Target sequence, a ferric uptake regulator family protein from Butyrivibrio: MSNEFVISLLKDKGFRITKQRKLIIDIILSSDGASCKEIYHKVSAKDKTVGSATVYRMIRLLEDIGVLKHVDMIALQGR

Starting antibody Fv, with heavy (HC) and light (LC) chains each numbered sequentially: VH: EVQLVESGGGLVQPGGSLRLSCAASGFNLSLYNMNWVRQAPGKGLEWVGQIKTLFNDYTTHYAESVKGRFTISRDDSKNSLYLQMNSLKTEDTAVYYCARFGYYDIDTDYWGQGTTVTVSS VL: DIVMTQTPLSLSVTPGQPASISCKSSQSFDENYEPLFLNWVLQKPGQSPQRLIYEATKRDSGVPDRFSGSGSGTDFTLKISRVEAEDVGVYYCMQRYSGATFGQGTKLEIK

The two are predicted to dock like this:
Amino acid sequence: MSNEFVISLLKDKGFRITKQRKLIIDIILSSDGASCKEIYHKVSAKDKTVGSATVYRMIRLLEDIGVLKHVDMIALQGR
Amino acid sequence: EVQLVESGGGLVQPGGSLRLSCAASGFNLSLYNMNWVRQAPGKGLEWVGQIKTLFNDYTTHYAESVKGRFTISRDDSKNSLYLQMNSLKTEDTAVYYCARFGYYDIDTDYWGQGTTVTVSS
Amino acid sequence: DIVMTQTPLSLSVTPGQPASISCKSSQSFDENYEPLFLNWVLQKPGQSPQRLIYEATKRDSGVPDRFSGSGSGTDFTLKISRVEAEDVGVYYCMQRYSGATFGQGTKLEIK
């Protein structure tokens, strides 16, 4: 799953892709098998202003649209 | 403007079948998970089920009260959502809504006006 | 299925007085994310439902500031600081963690 495809899908649904949202998406898509906590730590290491709720909103959003499976860790879908 | 319009309600006998439709306009249905919710006369809201997008292989989830009897489907090319109701019971009597639930602050929930199903002898 | 339990099921309030509605879930959603999954929905007489509160505490667009939500874990509350005639209807809490489920509803009426 390419970052460009996911960003395009989100834009089609009316999402504004901010710098923070792009950072979070990029880290999630490069971290297959990582826990949600590990994703937050990676994001926080690059942008200390991003709170855990913001990261978890993105994870849940990507799960709801089918990019991720509903699990305790990142499980990228093949589309 | 986002609009959802349900149709296909009516009077049906117990054990019968009925198919509801929901026509969507003002947005591309193919991008959204869609829900059915019902409300029995004088009662509260009850979630019936959800269908996901092609991206999730159109997987469906149902409330226990309708599992095995109701089937949600969609036709993205017609921007339409469907509810097939089989083995209807009197307790299925309700107004049926289709709904698109929003994501946090990005968009709100959108509901149709509902269509009435009456299951009676 | 996650069960959402509201109390009270009916309120009769003098205009200008406060109102409070409790909602309890049968299980915790996710220990770090419970508020994200709790919404409040209002159904005014003769209308389709509409979202009032999302993420337990955040007002939807156009919702007056006399409405406020709070809570975490399994316990959530909707408060109306001063009830007005236009607030009549049935209020539902709604979880979106696993599928969706609604509380039984709380009917708000004016005395």

All structures and binding effects described here were predicted by computation, not measured in a laboratory.

## Step 1: HC F55L

HC F55, in CDR-H2, lay against target M1, F5, G66, V67 and R79. With leucine there, computed binding went up, and the variant became the template for further changes. Leucine kept only the M1 and G66 contacts, but HC Y103 gained a hydrogen bond to target D64, and LC E34 met target A53. A smaller hydrophobic side chain may have let the other loops settle better.

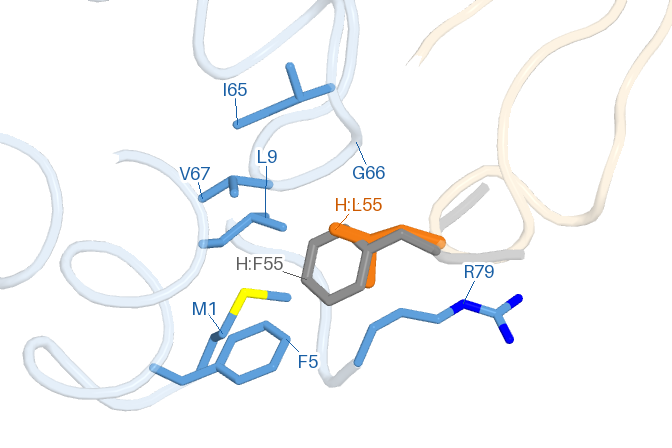
HC F55L near target M1, F5, G66, V67 and R79, with the old side chain gray, the new one orange and target residues blue. Here and below, any dashes link polar atoms that lie close in one sampled model; the text counts only contacts that most of the models share.

## Step 2: HC T53Y

Tyrosine replaced HC T53, a CDR-H2 residue that grazed target I65. Predicted binding was weaker. The tyrosine rested on I65 and hydrogen-bonded to its backbone, and LC Y33 reached target Y56, yet HC N33 and Y103 both lost hydrogen bonds to target D64. Accommodating the ring probably cost more than it returned.

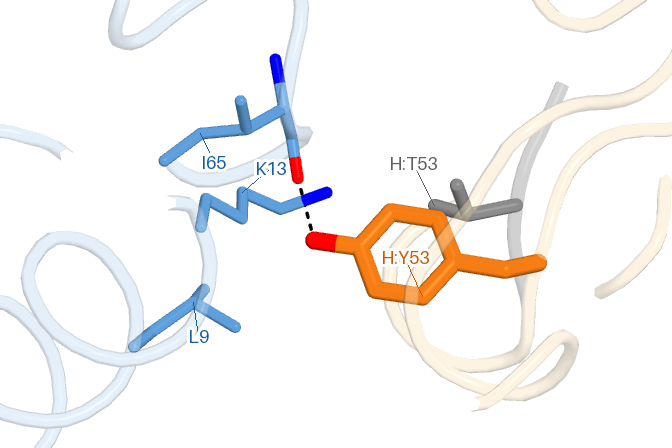
HC T53Y with target L9, K13 and I65.

## Step 3: HC D107L

HC D107, in CDR-H3, had no stable target contact. Changing it to leucine was expected to hurt. The new side chain only brushed target K13, and LC E34 lost target A53. The aspartate may have helped shape its own loop.

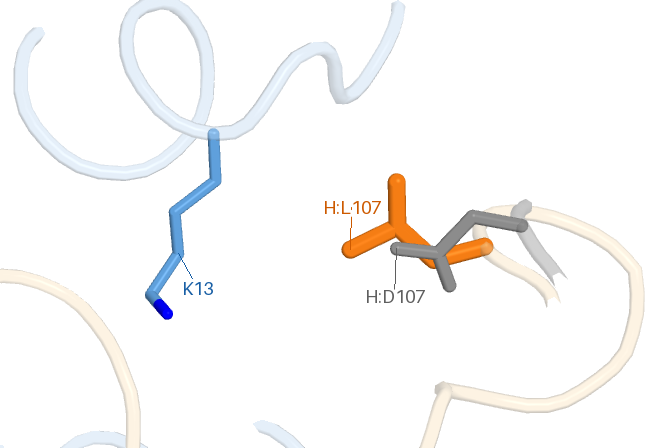
HC D107L beside target K13.

## Step 4: HC L55S and Y104L

Serine replaced HC L55, which touched target M1 and G66, while leucine replaced HC Y104, which lay on target R57. Computed binding went down sharply. The complex could not be modelled reliably, so the new contacts were unknown. Losing either hydrophobic packing or the ring against arginine could have been responsible.

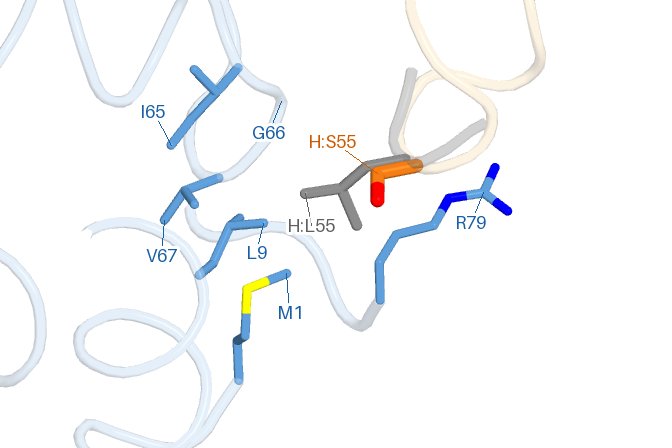
HC L55S, overlaid on the template's pose, near target M1, I65, G66 and V67.

## Step 5: HC L54K

HC L54, in CDR-H2, made no lasting contact in the template. Lysine there was predicted to be harmless, but offered no gain and was not kept. It found no partner either, although the binder shifted and LC E34 left target A53. This side chain apparently contributed little.

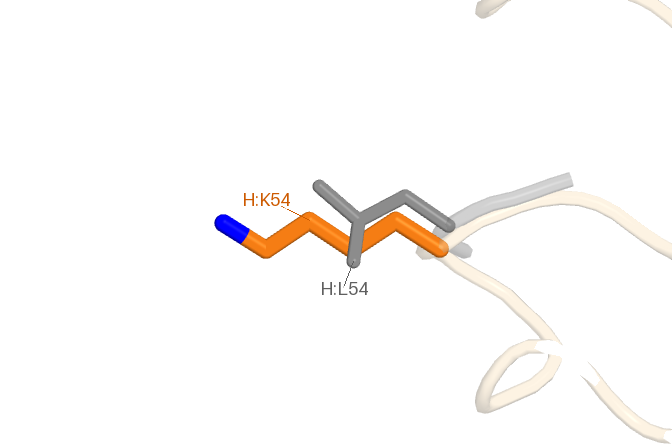
HC L54K, with no target residue close enough to show.

## Step 6: HC D57S and Y103F

HC D57, by then without a stable contact, became serine. HC Y103, which touched target L61 and hydrogen-bonded to D64, became phenylalanine. The result was expected to be a stronger binder and became the template.

HC F103 sat against target R60, L61 and D64. HC N56 gained a hydrogen bond to target Q77, while HC Y32 lost one to the target K13 backbone. The ring's packing seemed to matter more than its hydroxyl, though neither change could be credited alone.

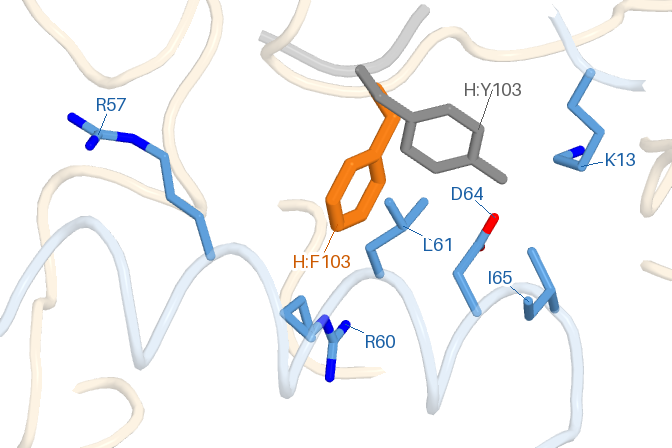
HC Y103F among target R57, R60, L61, D64 and I65.

## Step 7: HC T53Y and I106S

This step paired tyrosine at HC T53, still grazing target I65, with serine at HC I106, which had no regular partner. Predicted binding was far weaker. The tyrosine contacted target K13 and I65 and bonded to the I65 backbone, while the serine made no stable contact. HC Y32 lost target K13, and the hydrogen bonds from HC N33 and N56 to target D64 and Q77 disappeared, suggesting that the ring displaced its neighbours.

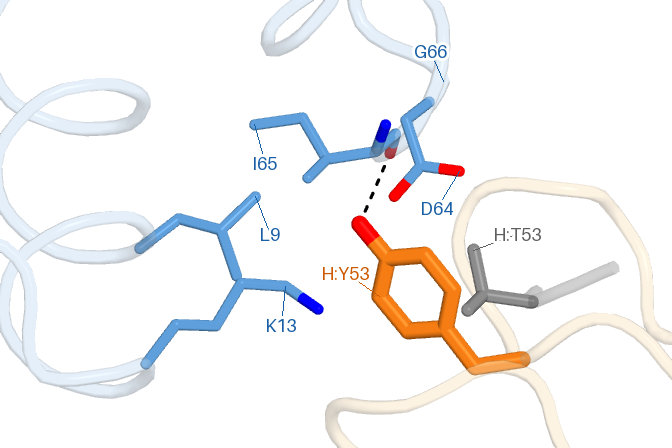
HC T53Y near target K13, D64, I65 and G66.

## Step 8: HC T53Y alone

HC T53, at the edge of target I65, became tyrosine with HC I106 left intact. Computed binding again went down steeply, so this change sufficed for a large loss. The tyrosine made the same contacts, and the same three interactions vanished. Gains by HC N56, F103 and Y104 did not compensate. Every variant with this tyrosine lost the bond from HC N33 to the target D64 backbone, a plausible common cause.

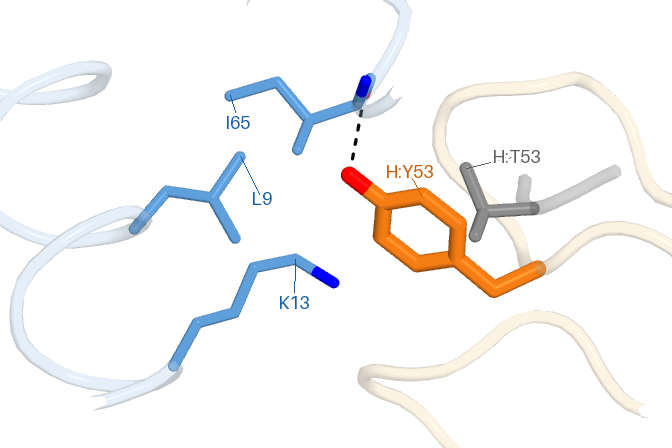
HC T53Y beside target L9, K13 and I65.

## Step 9: HC D107L

Leucine was tried on the updated template, where HC D107 still lacked a target partner. The change was predicted to be harmful. Leucine now reached target F15, but LC E31 came near the similarly charged target D72. Repulsion may have contributed, although a structural role for the aspartate would better explain both attempts.

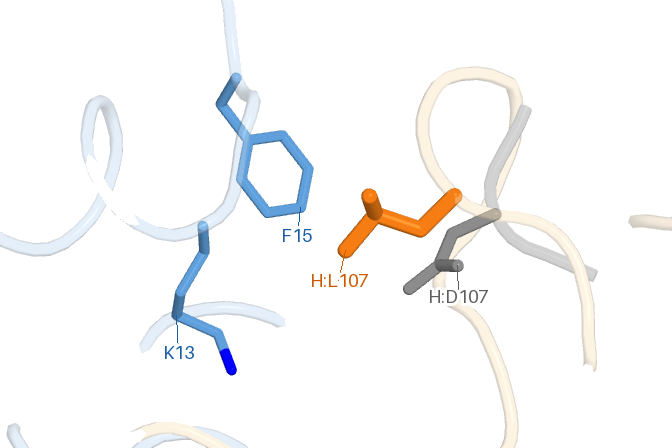
HC D107L with target K13 and F15.

## Step 10: HC Y32F and LC L36M

HC Y32 rested on target K13, and LC L36, in CDR-L1, on target R57 and R60. Changing them to phenylalanine and methionine left predicted binding about the same, and the template stood. Phenylalanine kept K13, methionine touched target Y56 and R57, and HC N56 switched its hydrogen bond from target Q77 to the D64 backbone. Both changes probably preserved enough shape and hydrophobicity.

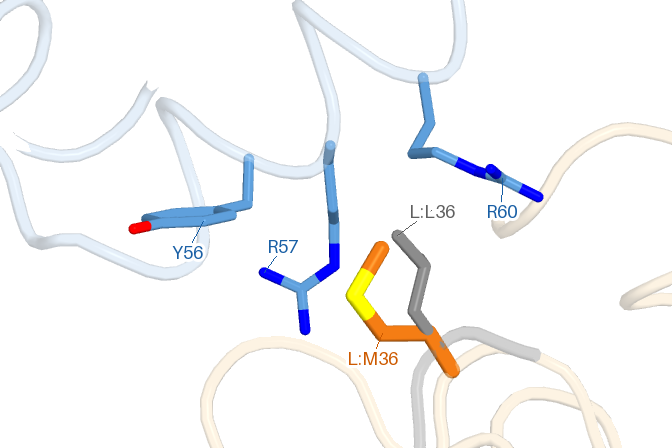
LC L36M near target Y56, R57 and R60.

## Step 11: HC D105G

Glycine replaced HC D105, a CDR-H3 residue in marginal contact with target R21. Computed binding held roughly level, and the change was not adopted. Glycine made no stable contact, suggesting that the aspartate had gained little from the nearby positive charge.

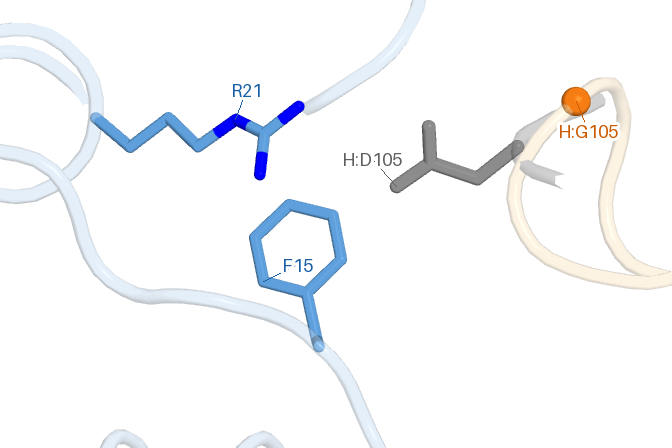
HC D105G with target F15 and R21.

## Step 12: HC L55D

HC L55, lying against target M1, F5 and G66, became aspartate. This variant was expected to be a much weaker binder. No dependable arrangement of the complex emerged, but burying a charge against that nonpolar patch would likely be costly.

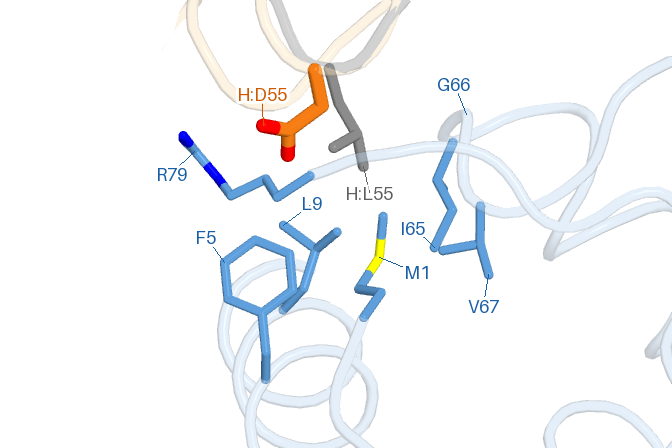
HC L55D, overlaid on the template's pose, near target M1, F5, L9 and G66.

## Step 13: LC L36D

Aspartate took the place of LC L36, which touched target R57 and R60. Predicted binding was weaker. The aspartate engaged neither arginine, although HC N56 bonded to the target D64 backbone and LC Y33 met target Y56. Arginine also offers nonpolar surface along its side chain, and leucine had probably been using that.

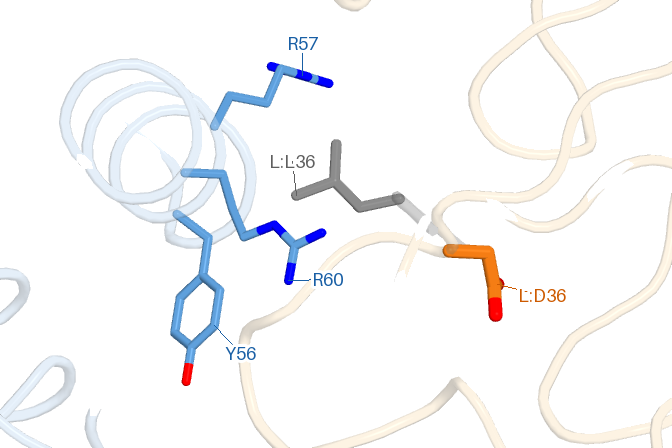
LC L36D beside target Y56, R57 and R60.

## Step 14: HC T108P

HC T108, at the base of CDR-H3, had no persistent target contact. Proline there was expected to hurt badly. It made no contact itself, but the binder moved. HC K52 gained a salt bridge to target D64, and HC L55 and N56 added contacts, while HC L31, Y32 and N33 lost their links to target D12, K13 and the D64 backbone. Proline's restricted backbone may have distorted the loop and pulled CDR-H1 out of register.

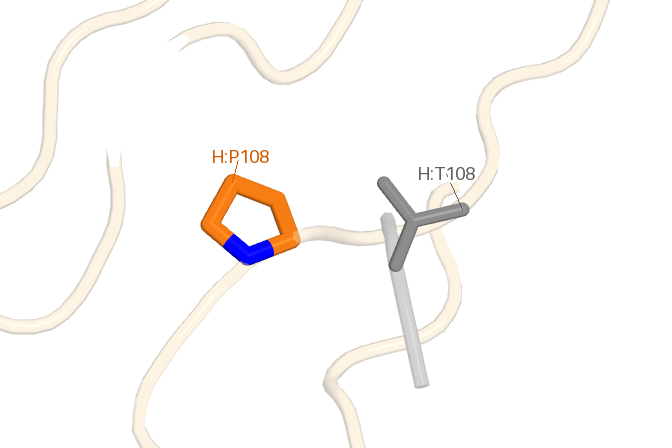
HC T108P, with the template overlaid on the variant's pose and no target residue close enough to show.

## Step 15: LC L36W

Tryptophan was substituted for LC L36, against target R57 and R60. Computed binding went down. The ring touched target A53 and R57 but not R60, and LC E55 lost its packing against R57. Tryptophan was probably too bulky for this spot.

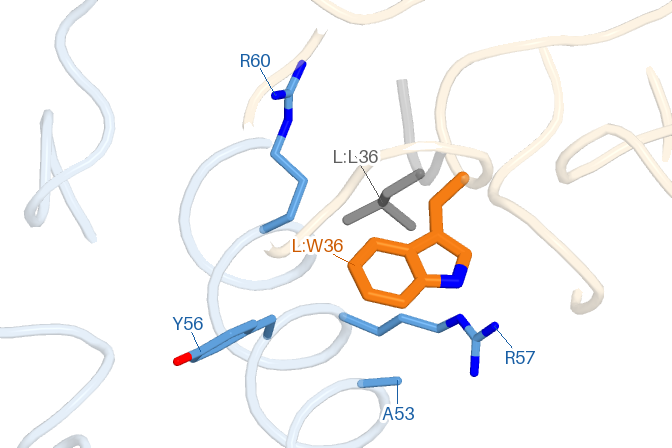
LC L36W among target A53, Y56, R57 and R60.

## Step 16: LC P35W

LC P35, in CDR-L1, had no steady partner on the target. Tryptophan there was predicted to be helpful and was kept. It lay against target A53, while LC Y33 gained packing and a hydrogen bond with target S52. HC N56 bonded to the target D64 backbone, and LC N32 lost target Y56. The benefit may have come from added contact surface, a loop freed from proline's constraint, or both.

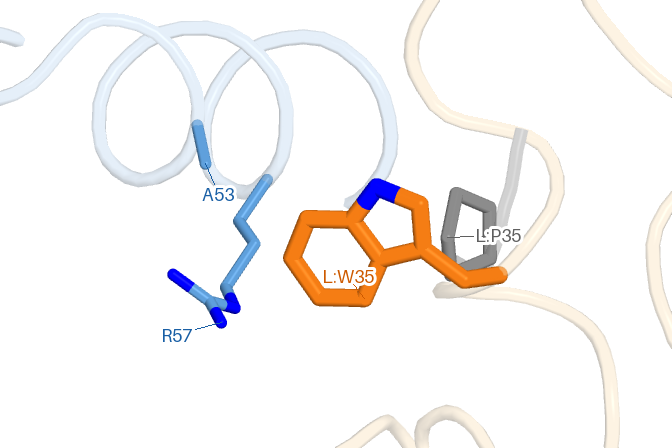
LC P35W near target A53 and R57.

## The final design and what the target wants

The best design carried HC F55L, D57S and Y103F with LC P35W. It was expected to be a far stronger binder than the start, with moderate confidence in its modelled interface.

Final sequence: VH: EVQLVESGGGLVQPGGSLRLSCAASGFNLSLYNMNWVRQAPGKGLEWVGQIKTLLNSYTTHYAESVKGRFTISRDDSKNSLYLQMNSLKTEDTAVYYCARFGFYDIDTDYWGQGTTVTVSS VL: DIVMTQTPLSLSVTPGQPASISCKSSQSFDENYEWLFLNWVLQKPGQSPQRLIYEATKRDSGVPDRFSGSGSGTDFTLKISRVEAEDVGVYYCMQRYSGATFGQGTKLEIK

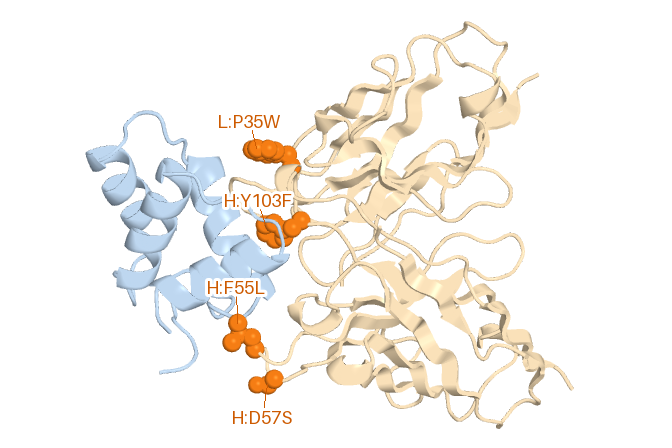
The final complex, with the target pale blue, the binder pale orange and side chains that differ from the start as orange spheres.

The predictions favored broad packing along the target's helical face from S52 to I65. That meant rings at HC 103 and 104 against target L61 and R57, tryptophan at LC 35 over target A53, and a medium-sized hydrophobic residue at LC 36. LC Y33, F37 and Y97 covered target Y56 and R60, and LC E55 formed a salt bridge with target R57. Alongside, the favored designs kept HC L31 and a ring at HC 32 on target K13, HC N33 bonded to the target D64 backbone, and leucine at HC 55 against target M1 and G66.

The predictions argued against aspartate at HC 55 or LC 36, and against large rings at HC 53 or LC 36. They also favored retaining HC D107 and T108, even though neither steadily touched the target.